# Fitting a nanobody to the helical surface of dephospho-CoA kinase

This site on dephospho-CoA kinase from Actinomycetota mixes two kinds of chemistry. Its helices and loops present nonpolar side chains among arginines, carboxylates and amides, so a binder has to cover hydrophobic surface without stripping water from polar groups and leaving them unpaired. Here the binder is a 119-residue nanobody. Every structure and outcome below is a computational prediction, unconfirmed by experiment.

Target sequence: MIRVGLTGGVASGKSTVSALFAELGAVVVDADLIAREVVARGTPGLADVVSEFGAELLTDEGDLDRPAMGRLVFADPDARKRLEAIIHPLVHRRSAQLEAEAPADAVVVHDIPLLAEGARAGSFDAVVVVDVPQDVQVARMVGDRGWSLADAESRIAAQATREQRRAIATHVIDNTGTLDELRARVAEIHAELAARA

Starting nanobody: QVKLQESGGGLVQPGGSLRLSCASSVPLNGDHALGWYRQAPGKQRELVAGINILGVLEYADSVKGRFTISRDDAKNTVFLQMNSLTTEDTAVYYCNARGSFLFLRTEYWGQGTQVTVSS

This is the structural model for those sequences.
């Protein structure tokens, strides 16, 4: 198998690229989805969080109260470390299980929005970066999604720069063209990666 | 509850300098991207200067070379040094902090401090 990291800035179209890889038969592992799954209602992970932090971190419906958990971990570095100690092993185990269930010749795409911001890029056989200029990101966020300019700029300014994302890339996908152009580029990259699997 | 409080605004003559401060009620260590924004009368709020989650500095073209963003983690404070001010720098200045950890996200805005550049 070949392990591929997929990332891109906000409004780059990374989710479209992820879906196109899946259509081509790649196994997609969504890092944010897995992190949410391991602490979903009824999981051992949520029970561990409640045991560590108290039931007041539950909504009335029994889900993790994400705003409340967020306020705690961003205000208290020790709480952050304790939450990480619960979640990291669960995410790692689930990701490893999904990879182990994949075919031996699979292209496994790890969809990781904050890949350039972290230290994991070196752990992949290839890193695919979905790239657009900042003015395209802003136009999509403001024009298509109804964001204010300040909210769009704040989100972009918080993330790694285009240069930082491109610096970790083995493959760059330009998403400033048509869907047909994007599909063709994803298919080209997928074929290359599948030949190496 | 997390609070950001700006200070250091005021009236200044063209060519003058001001230093804005943003005090945070929580640590602003490596988990936060930080920024200064401004809103002039009749305009949208816009980025002036930022420090991304990886510590890279960014400046709006209109302030490059005149403004400097910095942070003091021990004091939970972010600063904007503003030199060579012009009347076009007149605005309310806002501090912003964004946190990302796992699937958790936060964003905080201050209440703003007025900067007026006038003779």
């Amino acid at each position: 198998m070949i392990r591929v990291g997929l990332t891109g800035g906000v409004a780059s179209g990374k989710s479209t690229v992820s879906a196109l890889f899946a259509e081509l038969g790649a196994v997609v592992v969504d890092a944010d989805l897995i992190a949410r799954e391991v602490v979903a209602r009824g999981t051992p992970g949520l029970a561990d969080v409640v045991s560590e932090f108290g039931a007041e971190l539950l909504t009335d419906e029994g889900d993790l109260d994400r705003p409340a958990m967020g306020r705690l971990v961003f205000a208290d570095p020790d709480a952050r470390k304790r939450l990480e100690a619960i979640i990291h092993p669960l995410v790692h185990r689930r990701s490893a299980q999904l990879e182990a269930e994949a075919p031996a010749d699979a292209v496994v795409v790890h969809d990781i929005p904050l890949l350039a911001e972290g230290a994991r890029a070196g752990s992949f056989d290839a890193v695919v970066v979905v790239d657009v200029p900042q003015d395209v990101q802003v136009a999509r966020m403001v024009g298509d999604r109804g964001w204010s300019l300040a909210d769009a700029e704040s989100r972009i300014a918080a993330q790694a720069t285009r240069e930082q994302r491109r610096a970790i890339a083995t493959h760059v996908i330009d998403n400033t063209g048509t869907l047909d152009e994007l599909r063709a580029r994803v298919a080209e990259i997928h074929a290359e990666l599948a030949a190496r699997a | 509850q997390v609070k950001l409080q700006e200070s250091g605004g005021g009236l200044v003559q063209p060519g003058g300098s001001l230093r804005l401060s943003c005090a945070s009620s929580v640590p602003l260590n490596g988990d936060h991207a930080l920024g200064w924004y401004r809103q002039a009368p009749g305009k949208q709020r816009e980025l002036v200067a930022g420090i991304n989650i990886l510590g890279v500095l960014e400046y709006a073209d209109s302030v490059k070379g005149r403004f400097t963003i910095s942070r003091d983690d021990a004091k939970n404070t972010v600063f904007l040094q503003m030199n060579s001010l012009t009347t076009e720098d007149t605005a309310v200045y806002y501090c912003n902090a964004r946190g990302s950890f796992l699937f958790l996200r936060t964003e905080y805005w201050g209440q703003g401090t007025q900067v007026t550049v006038s003779s």

Numbering is sequential along each chain and follows no antibody scheme. At the start, the binder's CDR3 lays Phe101, Leu102, Phe103 and Leu104 against the target helices bearing Val39, Phe74 and Ile87. CDR2 meets the target around Ala158 to Gln164, while the framework rests on the stretch from Leu149 to Ser154. Each trial modifies the best design so far, the baseline, and is compared with it.

## 1. p.Asn52Leu + p.Leu54Asn + p.Ser100Arg

Within the binding region, p.Asn52Leu + p.Leu54Asn + p.Ser100Arg is predicted to disfavor binding strongly. In the baseline, binder Asn52 hydrogen-bonds to the target's Gln159 backbone and Gln164, Leu54 lies against target Glu117, Ala160 and Gln164, and Ser100 makes only glancing contact. Leucine cannot replace those hydrogen bonds, but the variant cannot be placed reliably and no single substitution can be blamed. The baseline stays.

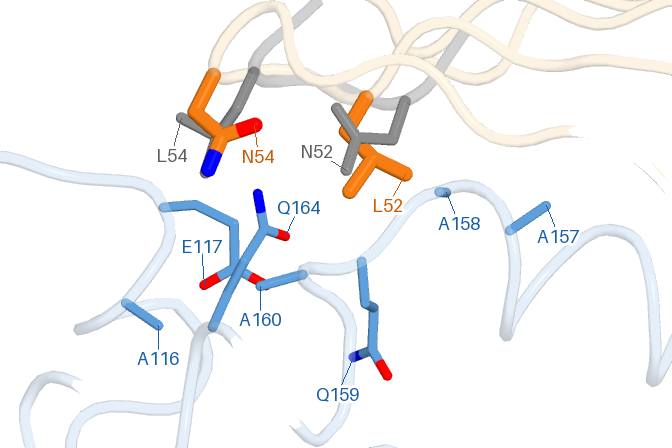
The binder's p.Asn52Leu + p.Leu54Asn, with old side chains gray, new ones orange, and target residues including Glu117, Gln159 and Gln164 blue. Each close-up shows one of several predicted models, with close polar atoms joined by dashes; some don't hold up in repeat predictions, and the text doesn't count them.

## 2. p.Pro27Ile + p.Asn52Ser + p.Arg98Met

The p.Pro27Ile + p.Asn52Ser + p.Arg98Met variant is predicted to be a far weaker binder than the baseline. Besides shortening the polar side chain at binder position 52, it replaces Pro27, which grazes the target, and Arg98, which leans on target Ser154, Arg155 and Ala158. No dependable complex emerges to show which change matters, and none is kept.

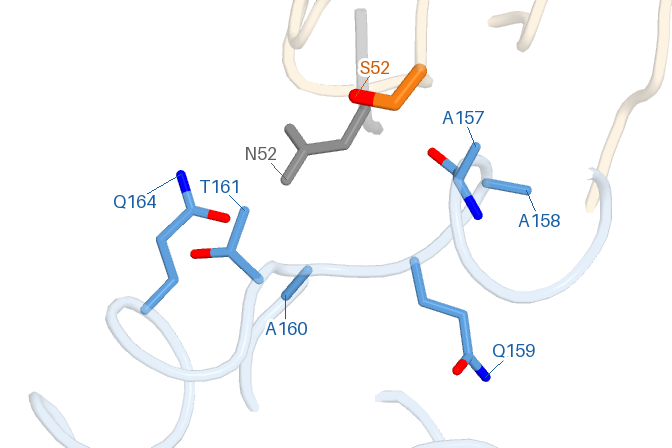
The binder's p.Asn52Ser beside target Ala158, Gln159 and Gln164.

## 3. p.Ile53Trp

For p.Ile53Trp, predicted affinity is severely compromised. Binder Ile53 sits against target Glu117 and shares a main-chain hydrogen bond with target Ala158. An indole may be too bulky where the backbones approach so closely, although the variant's position is too uncertain to confirm a clash. Ile53 stays.

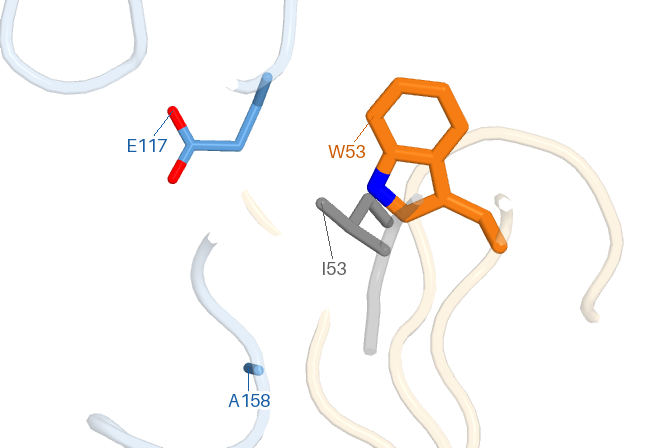
The p.Ile53Trp variant laid onto the baseline pose, with target Glu117 and Ala158.

## 4. p.Phe103Pro

Bearing p.Phe103Pro, the nanobody is expected to bind much less strongly. Its Phe103 ring nestles among target Ala35, Arg36, Val39, Leu64, Arg66 and Ile87. Proline offers far less surface and restricts the loop's backbone, and either effect could explain why no convincing complex is found. The baseline is unchanged.

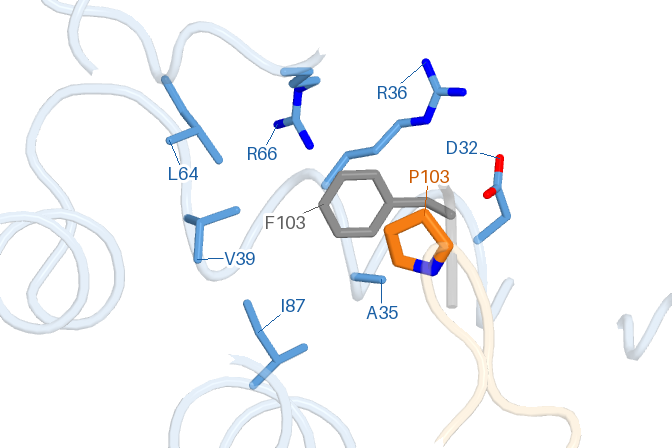
The binder's p.Phe103Pro among target Ala35, Arg36, Val39, Leu64, Arg66 and Ile87.

## 5. p.Asn96Asp

At the base of CDR3, p.Asn96Asp has an essentially neutral influence on predicted binding. The asparagine only brushes target Ser154, whereas the aspartate hydrogen-bonds to it. Binder Trp109 gains a hydrogen bond to target Asp151, but binder Glu107 loses its own to Ser154. This looks like an exchange of polar partners with little net benefit, and Asn96 is retained.

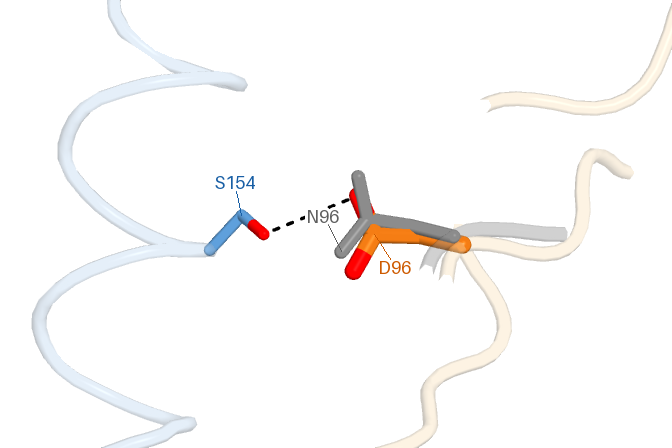
The binder's p.Asn96Asp next to target Ser154.

## 6. p.Asn52Ile

The p.Asn52Ile variant is modelled as a weaker binder than the baseline. Isoleucine touches target Ala157 and Ala158 but forfeits the hydrogen bonds to Gln159 and Gln164. Next door, binder Ile53 loses its main-chain bond to Ala158. Because this substitution comes alone, it suggests that the amide holds CDR2 in register in a way that nonpolar contact cannot. Asn52 stays.

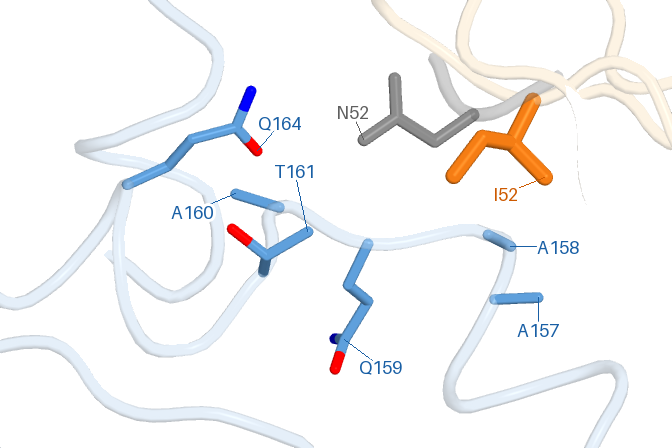
The binder's p.Asn52Ile with target Ala157, Ala158, Gln159 and Gln164.

## 7. p.Gly99Ala

For p.Gly99Ala, computed affinity is improved. Glycine scarcely reaches target Phe74, while alanine settles against it, and binder Asn52 also picks up contact with target Ala158. The added methyl probably covers hydrophobic surface without bringing in any polar group that needs a partner. This variant becomes the baseline.

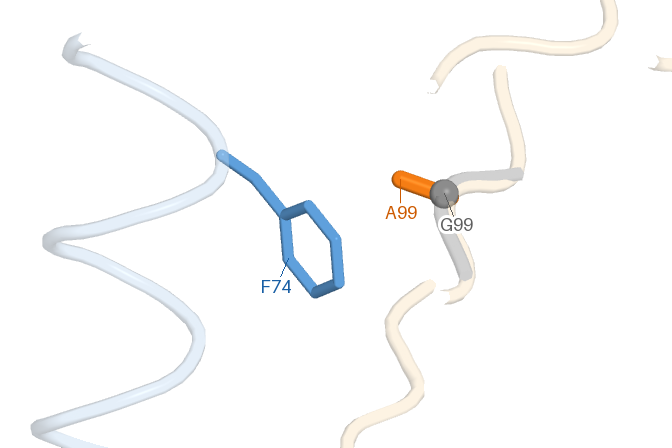
The binder's p.Gly99Ala beside target Phe74.

## 8. p.Ile53Arg + p.Phe101Tyr + p.Phe103Gly

Carrying p.Ile53Arg + p.Phe101Tyr + p.Phe103Gly, the nanobody is predicted to bind far less strongly. Arginine replaces the isoleucine beside target Glu117, tyrosine adds a hydroxyl to the ring lying against target Phe74, Arg80, Leu83 and Glu84, and glycine deletes the ring near target Val39. That deletion is a plausible cause, but the effects are inseparable and there is no trustworthy pose to inspect. The Ala99 baseline stands.

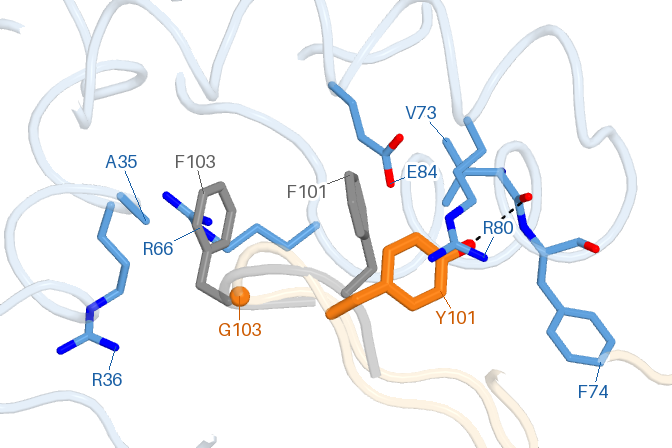
The binder's p.Phe101Tyr + p.Phe103Gly with target Arg36, Arg66, Phe74, Arg80 and Glu84.

## 9. p.Val26Leu + p.Val56Leu + p.Ser100Arg

Across the binding loops, p.Val26Leu + p.Val56Leu + p.Ser100Arg heavily disfavors binding in the prediction. Binder Leu26 adds target Phe74 to its contact with Ala75, Leu56 finds no steady partner, and Arg100 forms a salt bridge with target Asp32. Meanwhile, binder Tyr37 and Ile53 lose their hydrogen bonds to the target backbone at Ser154 and Ala158. The new contacts may come at the expense of the fit elsewhere. All three substitutions are dropped.

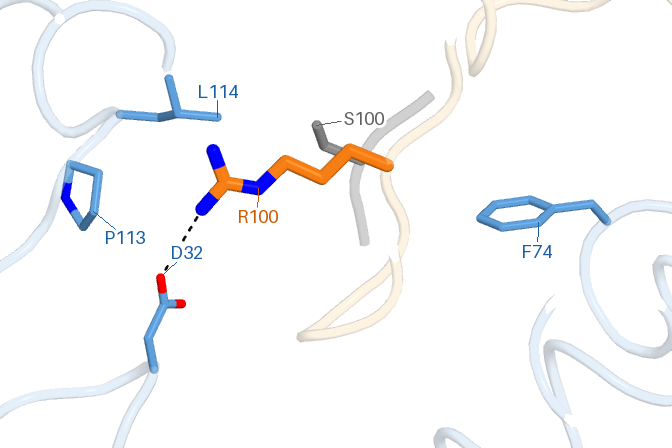
The binder's p.Ser100Arg with target Asp32, Phe74, Pro113 and Leu114.

## 10. p.Ser100Tyr

The p.Ser100Tyr variant is about equal to the baseline in predicted binding. Where serine hardly meets the target, tyrosine reaches its Leu114 and Ala158. Target Phe74 changes partners, gaining binder Val2, Val26 and His32 while losing Phe101 and Leu104. There seems to be room for a large neutral side chain here, with gains and losses roughly cancelling. Ser100 remains.

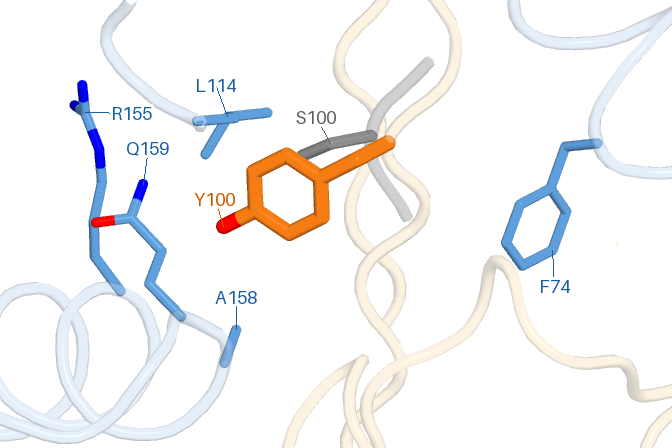
The binder's p.Ser100Tyr with target Phe74, Leu114 and Ala158.

## 11. p.Leu104Pro

With p.Leu104Pro, expected affinity is badly compromised. Binder Leu104 lies along a target helix, touching Arg66, Met69, Gly70 and Phe74. Proline has less reach and may distort the CDR3 tip, though the variant yields no reliable complex in which to check this. Leu104 stays.

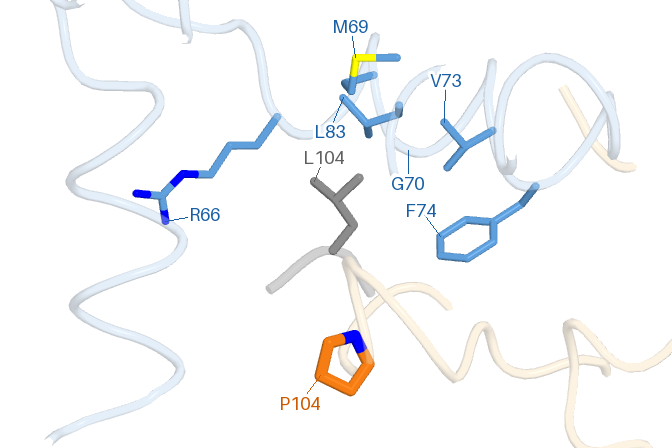
The p.Leu104Pro variant laid onto the baseline pose, with target Arg66, Met69, Gly70 and Phe74.

## 12. p.Asn52Gly + p.Arg98Leu + p.Ala99Leu

Bearing p.Asn52Gly + p.Arg98Leu + p.Ala99Leu, the nanobody is predicted to bind more strongly. Binder Leu99 extends beyond target Phe74 to Val73 and Arg80. Binder Leu98 keeps contact with target Ser154 and Ala158 while removing a positive charge from beside target Arg155. In CDR2, however, Gly52 gives up the asparagine's hydrogen bonds, and Ile53 loses its main-chain bond to the target.

Broader packing and relief of charge repulsion plausibly outweigh those losses, although this trial cannot apportion the credit. All three substitutions enter the baseline.

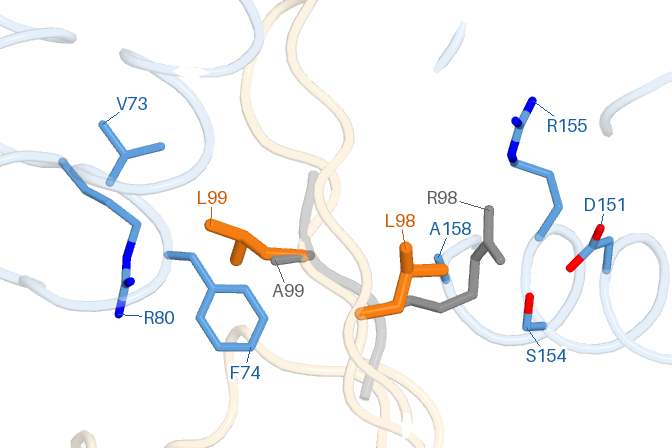
The binder's p.Arg98Leu + p.Ala99Leu with target Val73, Phe74, Arg80, Ser154, Arg155 and Ala158.

## 13. p.Gly52Asn

Within CDR2, p.Gly52Asn is predicted to favor binding. Glycine merely skims target Ala157, while the restored asparagine again hydrogen-bonds to the target's Gln159 backbone and Gln164. Binder Ile53 recovers its bond to target Ala158, and binder Leu54 returns to target Glu117.

This reversion isolates position 52. Glycine appears to be a cost, so the gain in trial 12 belongs to the two leucine substitutions taken together. The baseline now carries Asn52, Leu98 and Leu99.

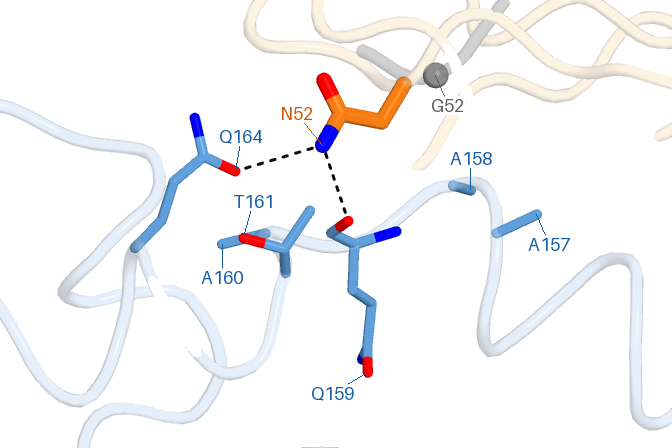
The binder's p.Gly52Asn with target Ala157, Ala158, Gln159 and Gln164.

## 14. p.Pro27Phe + p.Ala33Ile + p.Thr106Met

The p.Pro27Phe + p.Ala33Ile + p.Thr106Met variant is computed to be a weaker binder than the baseline. The larger side chains reach target Pro77, Ala157 and Arg71, respectively. Yet Met106 lacks threonine's hydrogen bond to the backbone of target Gly70, and binder Asn52 loses its bond to target Gln159. The extra contact apparently fails to repay these polar losses, and the baseline holds.

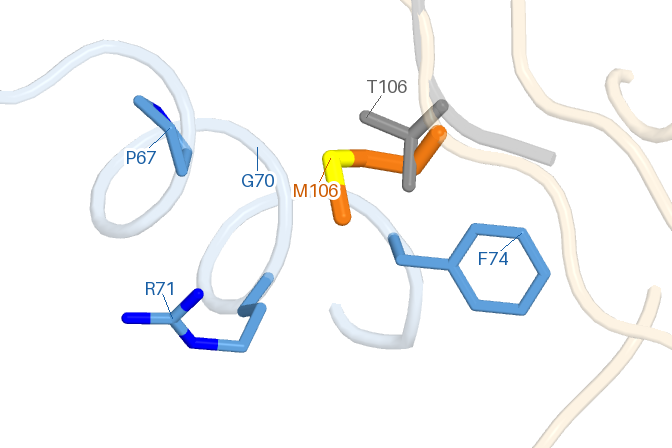
The binder's p.Thr106Met with target Pro67, Gly70, Arg71 and Phe74.

## 15. p.His32Trp + p.Ser100Lys + p.Tyr108Trp

For p.His32Trp + p.Ser100Lys + p.Tyr108Trp, modelled affinity is greatly compromised. Both tryptophans still touch target Phe74, but binder His32's hydrogen bond to its backbone disappears, as do its contacts with binder Val2 and Val26. Binder Lys100 pairs with target Asp32. As in trial 9, that salt bridge accompanies losses elsewhere, though the other substitutions could be responsible. None is carried forward.

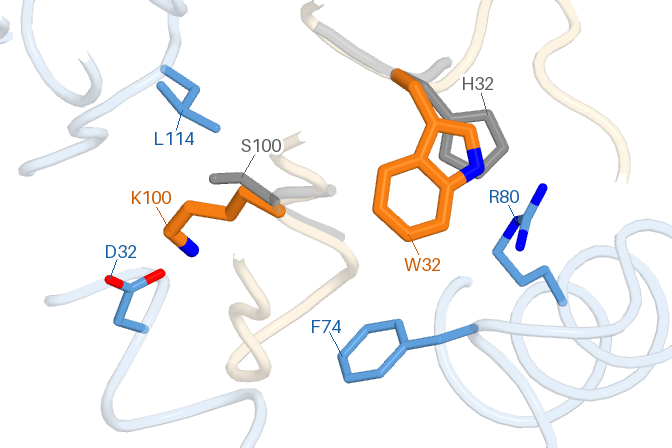
The binder's p.His32Trp + p.Ser100Lys with target Asp32, Phe74, Arg80 and Leu114.

## 16. p.Ile53Asp + p.Leu98Ile + p.Phe103Trp

With p.Ile53Asp + p.Leu98Ile + p.Phe103Trp, the nanobody is expected to bind much less strongly. Trp103 occupies roughly the same patch as phenylalanine, but the overall pose shifts. Binder Asp53 forms a salt bridge with target Arg155, binder Asp31 leaves target Arg80 for that same arginine, and binder position 98 loses target Ala158. The new carboxylate may help draw the nanobody out of register, but it is not tested alone. The baseline stays.

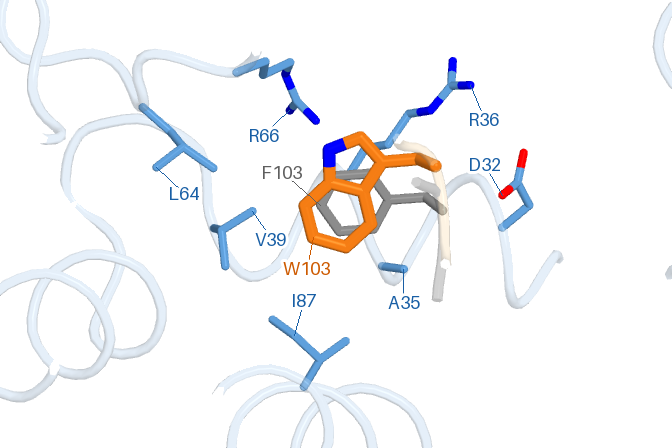
The binder's p.Phe103Trp among target Ala35, Arg36, Val39, Arg66 and Ile87.

## The final design and what this target wants

The best design is that of trial 13, which differs from the start by p.Arg98Leu + p.Gly99Leu. It is predicted to bind far better than the starting nanobody, and its interface is modelled with confidence.

Final sequence: QVKLQESGGGLVQPGGSLRLSCASSVPLNGDHALGWYRQAPGKQRELVAGINILGVLEYADSVKGRFTISRDDAKNTVFLQMNSLTTEDTAVYYCNALLSFLFLRTEYWGQGTQVTVSS

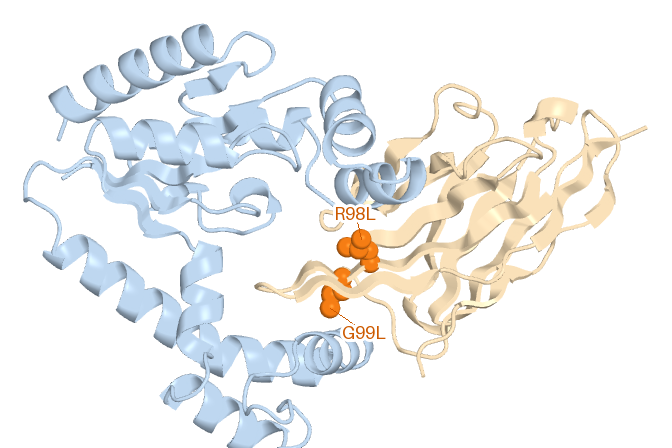
The whole final complex, with the target pale blue, the binder pale orange, and the side chains of p.Arg98Leu + p.Gly99Leu as orange spheres.

The predictions favor a hydrophobic CDR3 supported by well-placed hydrogen bonds. Binder position 99 benefits from a nonpolar side chain against target Phe74. Alanine helps alone, and leucine does better still when paired with an uncharged Leu98 in place of the arginine near target Arg155. The binder's aromatic Phe101 and Phe103 and aliphatic Leu102 and Leu104 cover the neighbouring helices.

In CDR2, the predictions favor an amide at position 52, facing target Gln159 and Gln164, followed by the aliphatic Ile53 with its main-chain bond to target Ala158. The best design also keeps the salt bridge from binder Asp31 to target Arg80, and the hydrogen bonds from binder His32, Tyr37 and Thr106 to the target backbone.

The changes most clearly disfavored in the binder are proline at 103 or 104, tryptophan at 53 and, less severely, isoleucine at 52. Charge at 53 and positive charge at 100 also look risky, although they are seen only in combinations. On this surface, a new salt bridge or a larger side chain is seldom predicted to pay if existing hydrogen bonds to the target backbone are lost.